Interviewer: The target is an Fe/B12 periplasmic-binding domain-containing protein from Nostocales: MDEYELRIENLKQALGDRRHQLLVSVATISSAYGIWAYGEKHPVGMVLNDIGFQRPLAQRGNFYYINNISEERLANIDGNVLFFLVHGNRRDREILEELQQRPLWRQLKAVQQNQVYFVDAGHWYSMDILAINAIIDDLFKYLVNAP

The starting antibody Fv is: VH: QVQLQESGPGLVAPSQSLSITCTVSGFGFPFEFENWVRQPPGKGLEWLGMIDQYGMTYYNSALKSRLSISKDNSKSQVFLKMNSLHTDDTARYYCARSIDEGLDYWGQGTTVTVSS VL: DIVLTQSPASLSASVGETVTITCRASGNIKYRLAWYQQKQGKSPQLLVYYADDLADGVPSRFSGSGSGTQYSLKINSLQPDDFGSYYCQHFGLHQTFGGGTKLEIK

In silico complex, binder last:
């Protein structure tokens, strides 16, 4: 069993049956490119599927991502857990702050349940093993080891 | 450090196809795109399209039917193909990398002449 | 698709002058506008992104401004090295360039 498989099995054991009850969304916002959500072909989506999480309907499918999601369709990024990728760009942070003031953001289940986790976009987007390990580390941090 | 270098055919006959290769640094940041831009002699810049690290492509809508952008990560190469060439397609062709909200890095460009 | 109307198409000026180049968009582009300088025989170089942010290494005599459909590039105290062509660009998933402004020495 390679290192990846071992880490996935450890996470599955730590979460137990919870992993089948968690509806896990991954999304982001860009000032240039709008709101994005990630599909099952993306490395992050593949990791989430290997663990056995549920995915929002709009994020199921053999694609890397959907982009330019309108505010009216913000329910497409909702789940009972939302990982929101944050970019270091000042403009992207400003747009995210504006989004968080919108009524539809505040109505998201993940927001109301305080289950939105802001994560480093640089770590979650890469296709290499270091990025995959960073994703797994964050999953342990937020879903297993949270105080 | 981003480094970009174009390689193309130089001279091509009308109605044939153009293929240009850009040798690129690997992608490492979200929203990084490899772009193609051309400039006819004495004229302005025209964006042709772009591709990301996953192979997702976006094209100039007026040229989309004649363009194909692809990549080979194992060779650190991005390819531009344009079909059905006209003499109007004579231009200097650039590859350029966008990391955020602008074309931050440009290659030197390669000149393609379409002439009968 | 967004159309950018850049003006003037050409401009003659002397060293030390201040010039302004404008770019008008066919619709609200919400600051998604970049400016490029292209010296003759060279590749373009990014000057300004997001309407008013200077790219690294760009002298402070360059400044961008604007909002909505109206954007400008201002060059204070022109230097000999500033002569060349300037382009605005709407940036996003579909991109367009303005027609360019050729800045010539008087």
């Amino acid at each position: 069993m390679d290192e990846y498989e071992l880490r996935i099995e450890n996470l599955k054991q730590a979460l137990g049956d919870r992993r089948h009850q968690l509806l896990v969304s991954v999304a982001t916002i860009s000032s240039a490119y709008g709101i994005w959500a990630y599909g099952e072909k993306h490395p992050v989506g593949m990791v989430l599927n290997d663990i056995g999480f549920q995915r929002p309907l709009a994020q199921r499918g053999n694609f890397y991502y959907i982009n330019n999601i309108s505010e009216e369709r913000l329910a497409n990024i909702d789940g009972n857990v939302l990982f929101f990728l944050v970019h270091g760009n000042r403009r992207d942070r400003e747009i995210l702050e504006e989004l968080q003031q919108r009524p539809l953001w505040r109505q998201l289940k993940a927001v109301q349940q305080n289950q939105v986790y802001f994560v480093d976009a640089g770590h979650w987007y890469s296709m290499d093993i270091l990025a995959i390990n960073a994703i797994i580390d964050d999953l342990f941090k937020y879903l297993v080891n949270a105080p | 450090q981003v480094q970009l270098q174009e390689s193309g055919p130089g001279l091509v006959a009308p109605s044939q196809s153009l293929s240009i290769t850009c040798t690129v640094s690997g992608f490492g940041f979200p929203f990084e795109f490899e772009n193609w831009v051309r400039q006819p002699p004495g004229k302005g810049l025209e964006w042709l399209g772009m591709i990301d690290q996953y192979g997702m492509t976006y094209y100039n809508s007026a040229l989309k039917s004649r363009l194909s952008i692809s990549k080979d990560n194992s060779k650190s190469q991005v390819f531009l193909k344009m079909n059905s060439l006209h003499t109007d397609d004579t231009a200097r062709y650039y590859c350029a990398r966008s990391i955020d909200e602008g074309l931050d890095y440009w290659g030197q460009g390669t000149t393609v002449t379409v002439s009968s | 698709d967004i159309v950018l109307t850049q003006s003037p198409a050409s401009l003659s000026a002397s060293v030390g002058e201040t010039v302004t180049i404008t770019c008008r968009a066919s619709g609200n582009i919400k600051y998604r506008l970049a400016w490029y300088q292209q010296k003759q025989g060279k590749s373009p170089q990014l000057l300004v992104y997001y309407a008013d942010d200077l790219a690294d290494g760009v002298p402070s005599r360059f400044s961008g401004s604007g909002s909505g459909t109206q954007y400008s590039l201002k060059i204070n105290s022109l230097q000999p090295d500033d002569f060349g062509s300037y382009y605005c660009q709407h940036f996003g998933l579909h991109q367009t360039f303005g027609g360019g402004t050729k800045l010539e020495i008087k």

Where do they meet?

Designer: Every structure and outcome here is a prediction, with no binding measurements involved. Each chain is numbered sequentially, and antibody residues are marked VH or VL. CDR-H1 lies against the target's Tyr33, Trp36, His87 and Tyr125, and CDR-H2 meets His42, Tyr64, Tyr65 and Asn67. CDR-H3 approaches Asn89 and Asp92, while the VL loops cover Ser31 to Tyr33 and the helical Arg91.

Interviewer: What does the first step, VH Y54R + VL D52G, do?

Designer: It ranks far worse than the starting design, our first incumbent. VH Tyr54 lies against His42, Pro43 and Tyr64, hydrogen-bonding to His42 and the Tyr125 backbone, and VL Asp52 forms a salt bridge with Arg91. The variant cannot be placed reliably, so losing the ring, the acid or both may be responsible.

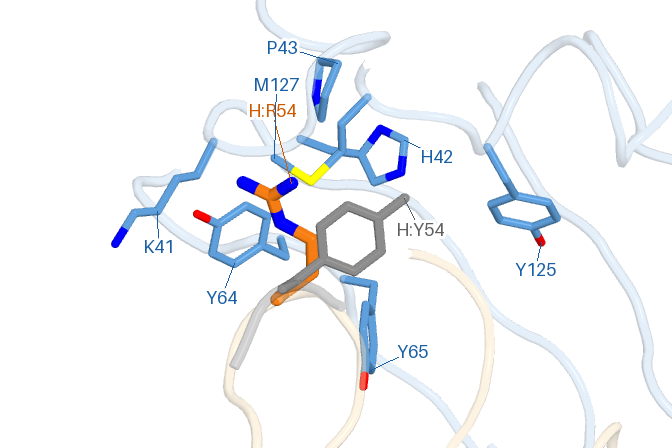
VH Y54R is overlaid on the earlier pose near His42, Tyr64 and Tyr125, with the old side chain gray, the new one orange and target residues blue. Only one of the repeated predictions is pictured each time, with dashes for its possible hydrogen bonds; only those that persist from model to model count as bonds in the text.

Interviewer: And VH Y54G + VL F91N?

Designer: The predicted effect is strongly negative, with no dependable pose. Glycine removes the VH Tyr54 side chain altogether, while VL Phe91 in CDR-L3 only grazes Ala32 and Tyr33 in the incumbent. That makes the tyrosine the likelier cause, though neither mutation is isolated.

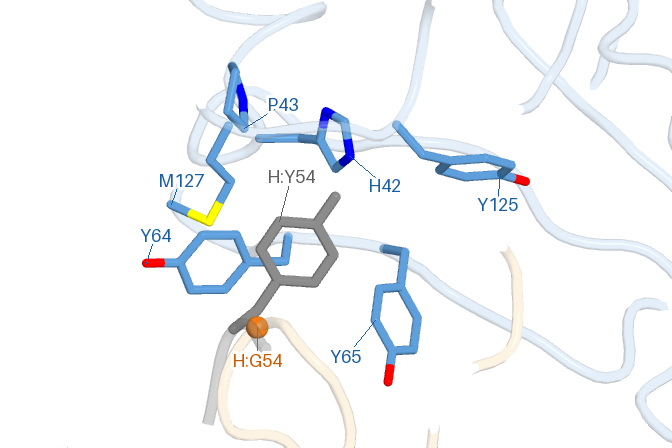
VH Y54G is overlaid on the earlier pose beside His42, Pro43 and Tyr64.

Interviewer: How does VH E101S + D104E fare?

Designer: The ranking hardly moves. In CDR-H3, VH Glu101 hydrogen-bonds to Ser31 and touches Ala32, but sits near the similarly charged Asp92. Serine just brushes Tyr33, so lost contacts may offset reduced repulsion. Neither acid at VH 104 contacts the target steadily. The incumbent stays.

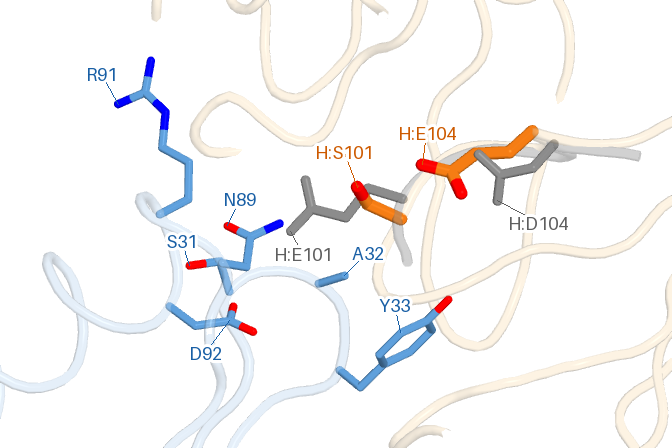
VH E101S + D104E is shown with Ser31, Ala32, Tyr33 and Asp92.

Interviewer: What about VH F29G + M56G?

Designer: The modelled interface improves, making this the incumbent. VH Phe29 has no steady target contact, and its replacement grazes Tyr125. VH Met56 rests on Tyr65, which glycine scarcely reaches, and VH Tyr54 loses its bond to the Tyr125 backbone. These contacts don't explain the gain; the glycines may let the loops settle differently.

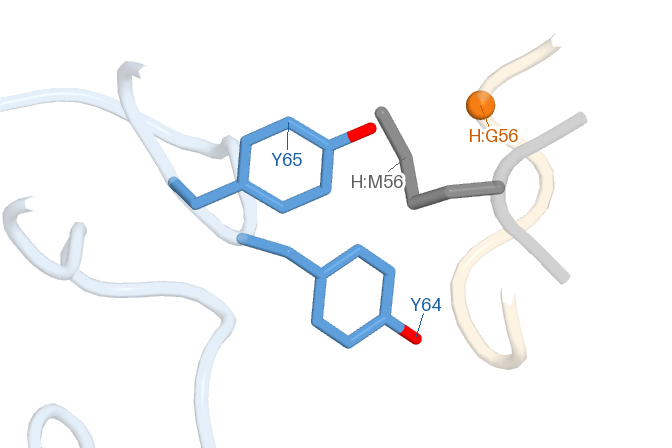
VH M56G is shown beside Tyr64 and Tyr65.

Interviewer: Next comes VH E101A.

Designer: It is predicted to stabilize the complex and is carried forward. Glutamate's contact with Ala32 gives way to a light touch on Tyr33. Shedding an acid near Asp92 could help, but serine does that too and gives no gain alongside VH D104E. A small nonpolar group may simply suit this spot better.

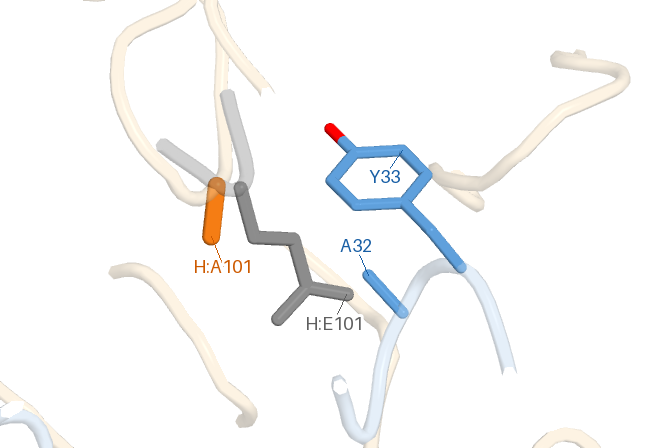
VH E101A is shown next to Ala32 and Tyr33.

Interviewer: What happens with VH G29I + P30N?

Designer: That ranks worse. Isoleucine, like glycine, only skims Tyr125. VH Pro30 nestles against His87 and Tyr125, whereas asparagine makes faint contacts there, and VL Tyr50 loses a backbone hydrogen bond to Arg91. Proline's rigid, nonpolar ring probably suits these aromatic neighbours, although the isoleucine may share the blame.

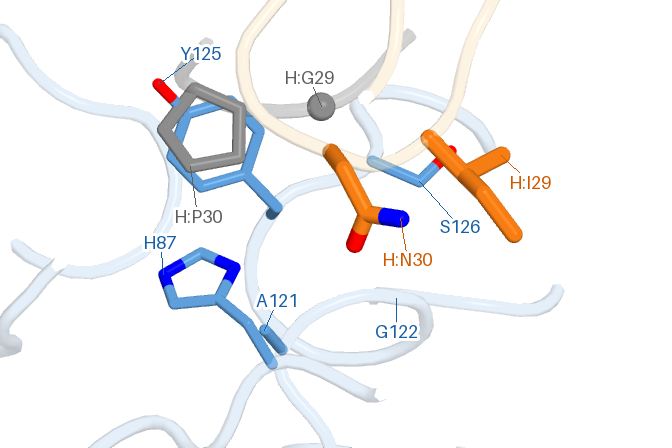
VH G29I + P30N is shown near His87 and Tyr125, with the old binder overlaid on the new pose.

Interviewer: And VH D100N?

Designer: The predicted effect is neutral, so it is not kept. The amide removes a negative charge near Asp92 and retains a backbone hydrogen bond to Tyr33, but loses the bond to Asn89. VL Phe91 gains contact with Tyr33. The gains and losses seem to cancel.

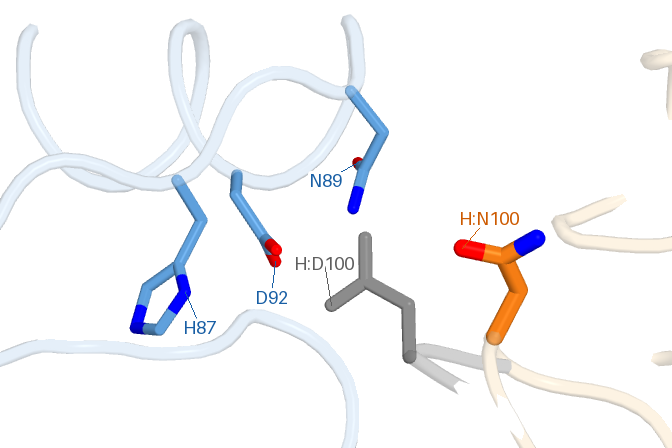
VH D100N is shown with His87, Asn89 and Asp92.

Interviewer: What if it is combined, as VH D100N + VL K30R?

Designer: It again ranks level with the incumbent. VH Asn100 now has no steady target contact. In CDR-L1, VL Lys30 grazes Ser31, whereas arginine reaches Ile95 and forms a salt bridge with Glu98. An extra ion pair need not bring a net gain, perhaps because water competes for both charges.

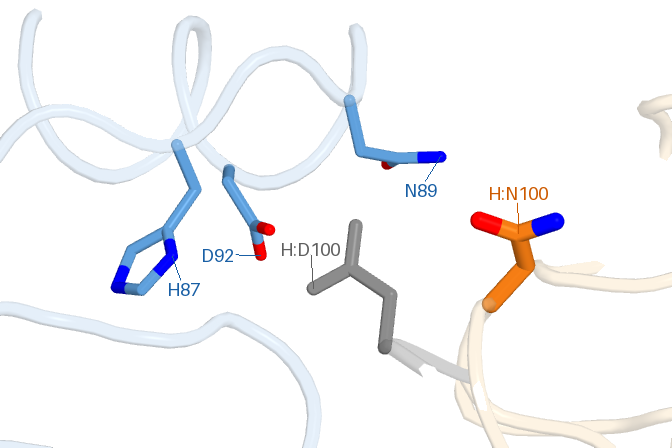
VH D100N is shown near Asn89 and Asp92.

Interviewer: How about VL D53R + G92A?

Designer: The modelled interface deteriorates sharply. VL Asp53 in CDR-L2 pairs with Arg90. Arginine finds Glu94 and touches Arg91, but brings positive charge close to both target arginines. VL Asp52 also loses its bridge to Arg90, and VL Tyr50 its contacts with the Ala32 backbone and Asn89. VL 92 remains marginal to Ala32 and Tyr33, so charge reversal is the likelier cause.

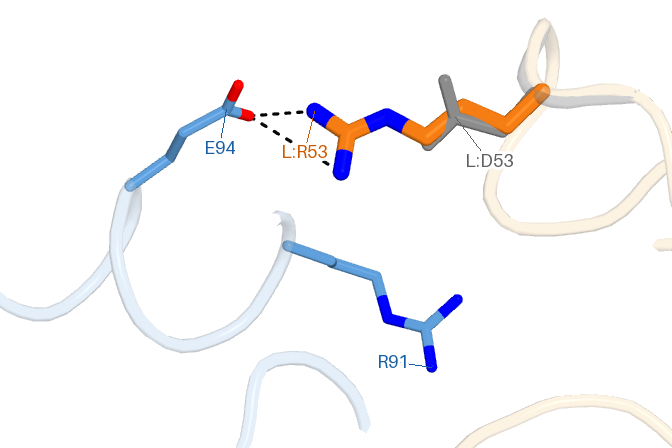
VL D53R is shown with Arg91 and Glu94, with the old binder overlaid on the new pose.

Interviewer: What does VL G92L + L93I give?

Designer: It is predicted to destabilize the complex greatly, leaving the pose uncertain. In the incumbent's CDR-L3, VL Gly92 skirts Ala32 and Tyr33, and VL Leu93 leans on Tyr33. Leucine may crowd the space around the glycine, or isoleucine may fit the ring poorly; this pair cannot separate them.

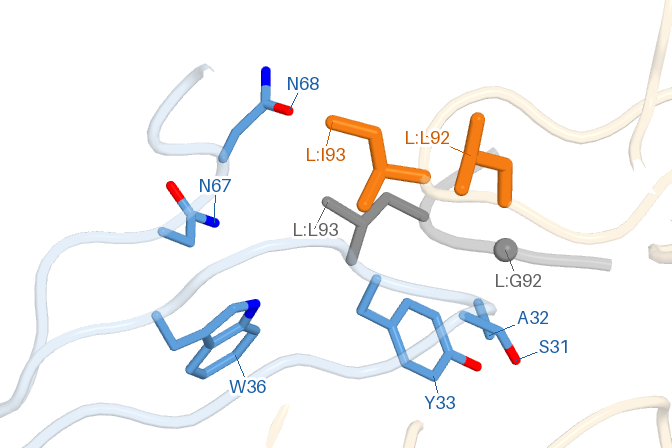
VL G92L + L93I is shown near Ala32, Tyr33 and Trp36.

Interviewer: And VH F33I + VL F91M?

Designer: It ranks far worse, and no trustworthy pose emerges. In the incumbent, VH Phe33 meets the target's Tyr33 and VL Phe91 covers Ala32. Both replacements remain hydrophobic, which suggests that a flat ring matters at one or both positions.

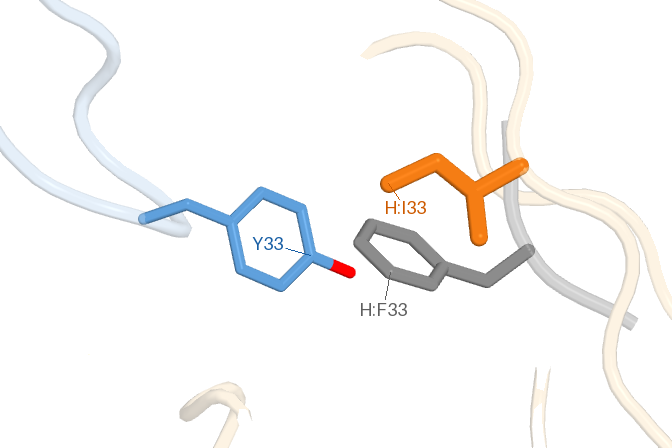
VH F33I is shown beside the target's Tyr33.

Interviewer: Then VH F33S + VL Y31Q?

Designer: The predicted effect is heavily negative. Serine keeps only a trace of VH Phe33's contact with Tyr33. VL Tyr31 lies along Arg91, which glutamine hardly reaches. VL Tyr50 also loses contact with Asn89, and a new bridge from VL Asp53 to Arg91 doesn't compensate. Losing aromatic surface at either site could account for this.

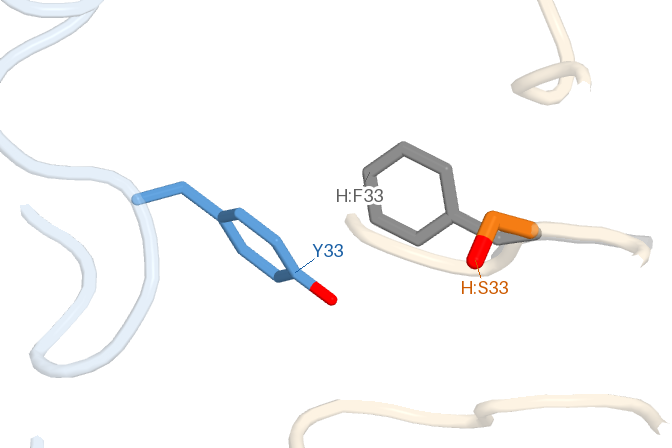
VH F33S is shown with the target's Tyr33.

Interviewer: What comes of VH F31D + VL Y31F?

Designer: The modelled interface deteriorates markedly. VH Phe31 sits among Thr28, Ser30, Tyr33, Trp36 and His87; aspartate keeps only a hydrogen bond to His87. VL Phe31 preserves the tyrosine's contact with Arg91, and VH Pro30 gains one with Gly122. The likely cost is putting a short, charged group into a largely aromatic pocket.

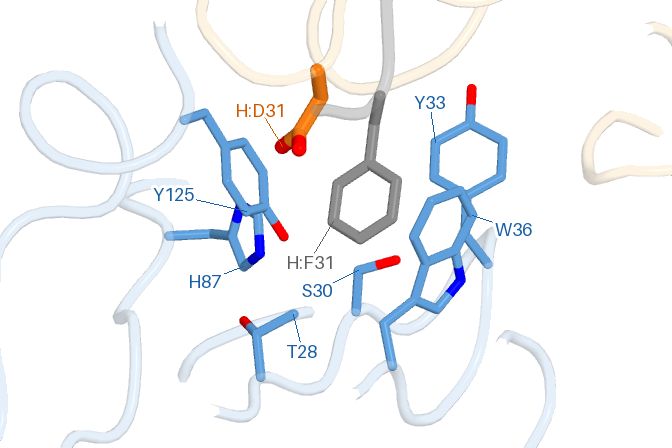
VH F31D is shown among Thr28, Ser30, Tyr33, Trp36 and His87.

Interviewer: How does VH E32T + VL Q95N turn out?

Designer: It ranks better and becomes the incumbent. Neither position, in CDR-H1 or CDR-L3, touches the target steadily before or after, so contacts offer no explanation. An indirect effect on loop shape is possible, and the credit belongs to the pair.

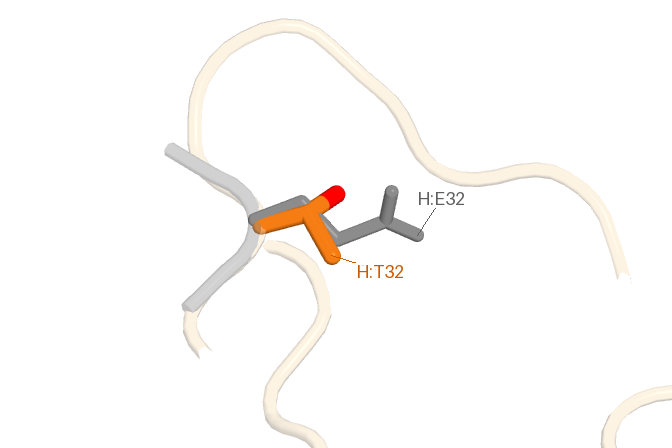
VH E32T is shown with no target residue close enough to draw.

Interviewer: And VH G28S + D100N?

Designer: The ranking is essentially unchanged. VH Ser28 makes a backbone hydrogen bond to Tyr125, where glycine has no steady contact. VH Asn100 removes the like charge near Asp92 and brushes Ala32, Tyr33 and Asn89. VH Tyr54 regains its bond to the Tyr125 backbone and VL Tyr50 bonds to Asp92, yet these additions bring no net benefit. The incumbent stands.

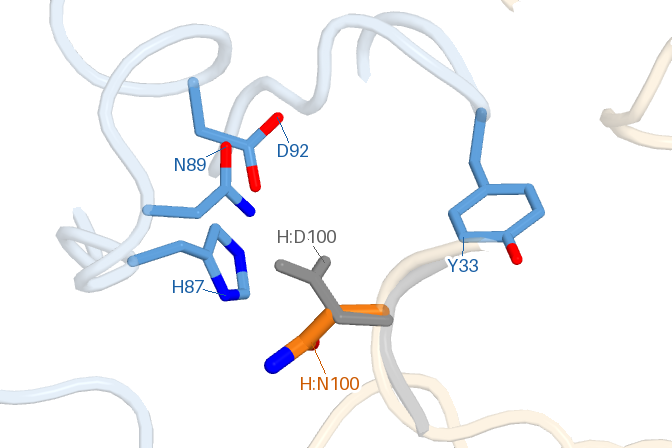
VH D100N is shown with Tyr33, His87, Asn89 and Asp92.

Interviewer: What does VL L93I do alone?

Designer: It is predicted to destabilize the complex. Leucine's firm contact with Tyr33 becomes a glancing one with Ala32 and Tyr33, and VH Tyr58 loses its hydrogen bond to Asn67. Isoleucine branches closer to the backbone, so shape appears to matter even at equal size. The larger loss with VL G92L hints that the glycine matters too, though the background differs.

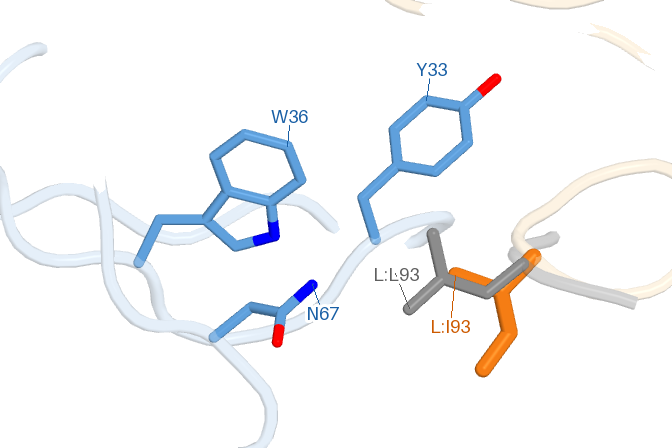
VL L93I is shown beside Tyr33, Trp36 and Asn67.

Interviewer: What about VL R32Y + Y50T?

Designer: That ranks much worse. VL Arg32 touches Ala32; tyrosine keeps this, adds contact with Ser31 and hydrogen-bonds to its backbone. At VL 50, threonine retains tyrosine's contact and backbone bond with Arg91, but loses Ser31 and the bond to the Ala32 backbone. It is probably too short to span both patches, though neither mutation is isolated.

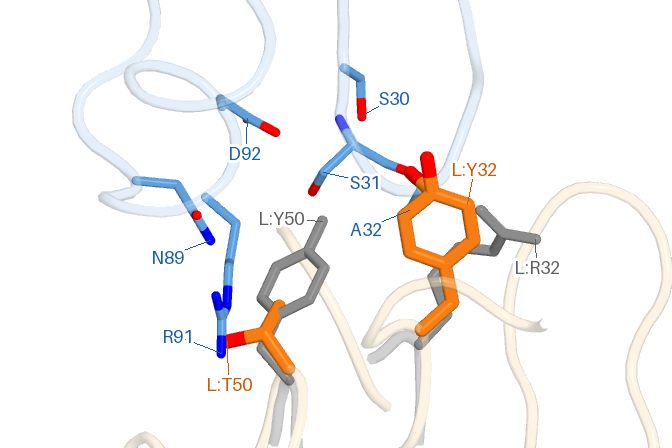
VL R32Y + Y50T is shown with Ser31, Ala32 and Arg91.

Interviewer: Which design is best overall?

Designer: The one carrying VH F29G + E32T + M56G + E101A and VL Q95N. It ranks far better than the start, with a confidently predicted interface. Its sequence is: VH: QVQLQESGPGLVAPSQSLSITCTVSGFGGPFTFENWVRQPPGKGLEWLGMIDQYGGTYYNSALKSRLSISKDNSKSQVFLKMNSLHTDDTARYYCARSIDAGLDYWGQGTTVTVSS VL: DIVLTQSPASLSASVGETVTITCRASGNIKYRLAWYQQKQGKSPQLLVYYADDLADGVPSRFSGSGSGTQYSLKINSLQPDDFGSYYCQHFGLHNTFGGGTKLEIK

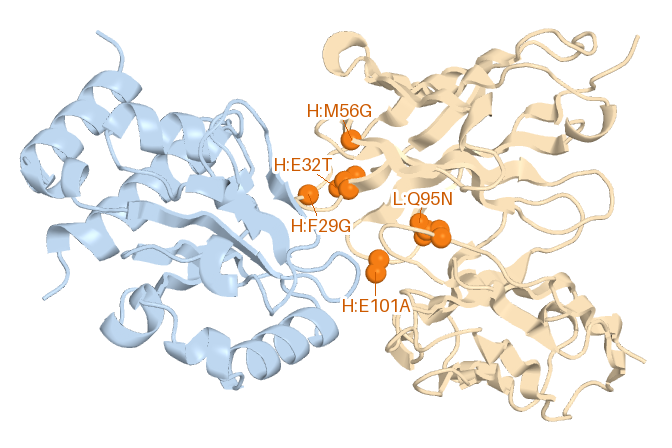
The whole final complex shows the target in pale blue, the binder in pale orange and side chains that differ from the start as orange spheres.

Interviewer: So what does this target want from a binder?

Designer: The predictions favor rings and well-shaped hydrophobic groups against its aromatic surface: VH Phe31 in the Trp36 and His87 pocket, VH Pro30 against Tyr125, and VH Phe33 and VL Leu93 on Tyr33. VH Tyr54 both covers and hydrogen-bonds to His42. VH Asp52 and Tyr58 hydrogen-bond to Tyr65, though neither is varied.

Around Arg90 and Arg91, they favor the acids VL Asp52 and Asp53, with VL Tyr31 and Tyr50 lying along Arg91. Nearby, VL Phe91 covers Ala32. Small residues suit VH 101 and, as a pair, VH 29 and 56, while VH 100 accepts aspartate or asparagine.

They disfavor positive charge facing the arginines, an acid in the aromatic pocket, replacing the contacting rings with nonaromatic groups, and isoleucine at VL 93. Most of this rests on paired mutations, so individual assignments are inferences. The predicted gains all come from smaller side chains around a preserved aromatic core, and extra polar contacts alone do not secure a better rank.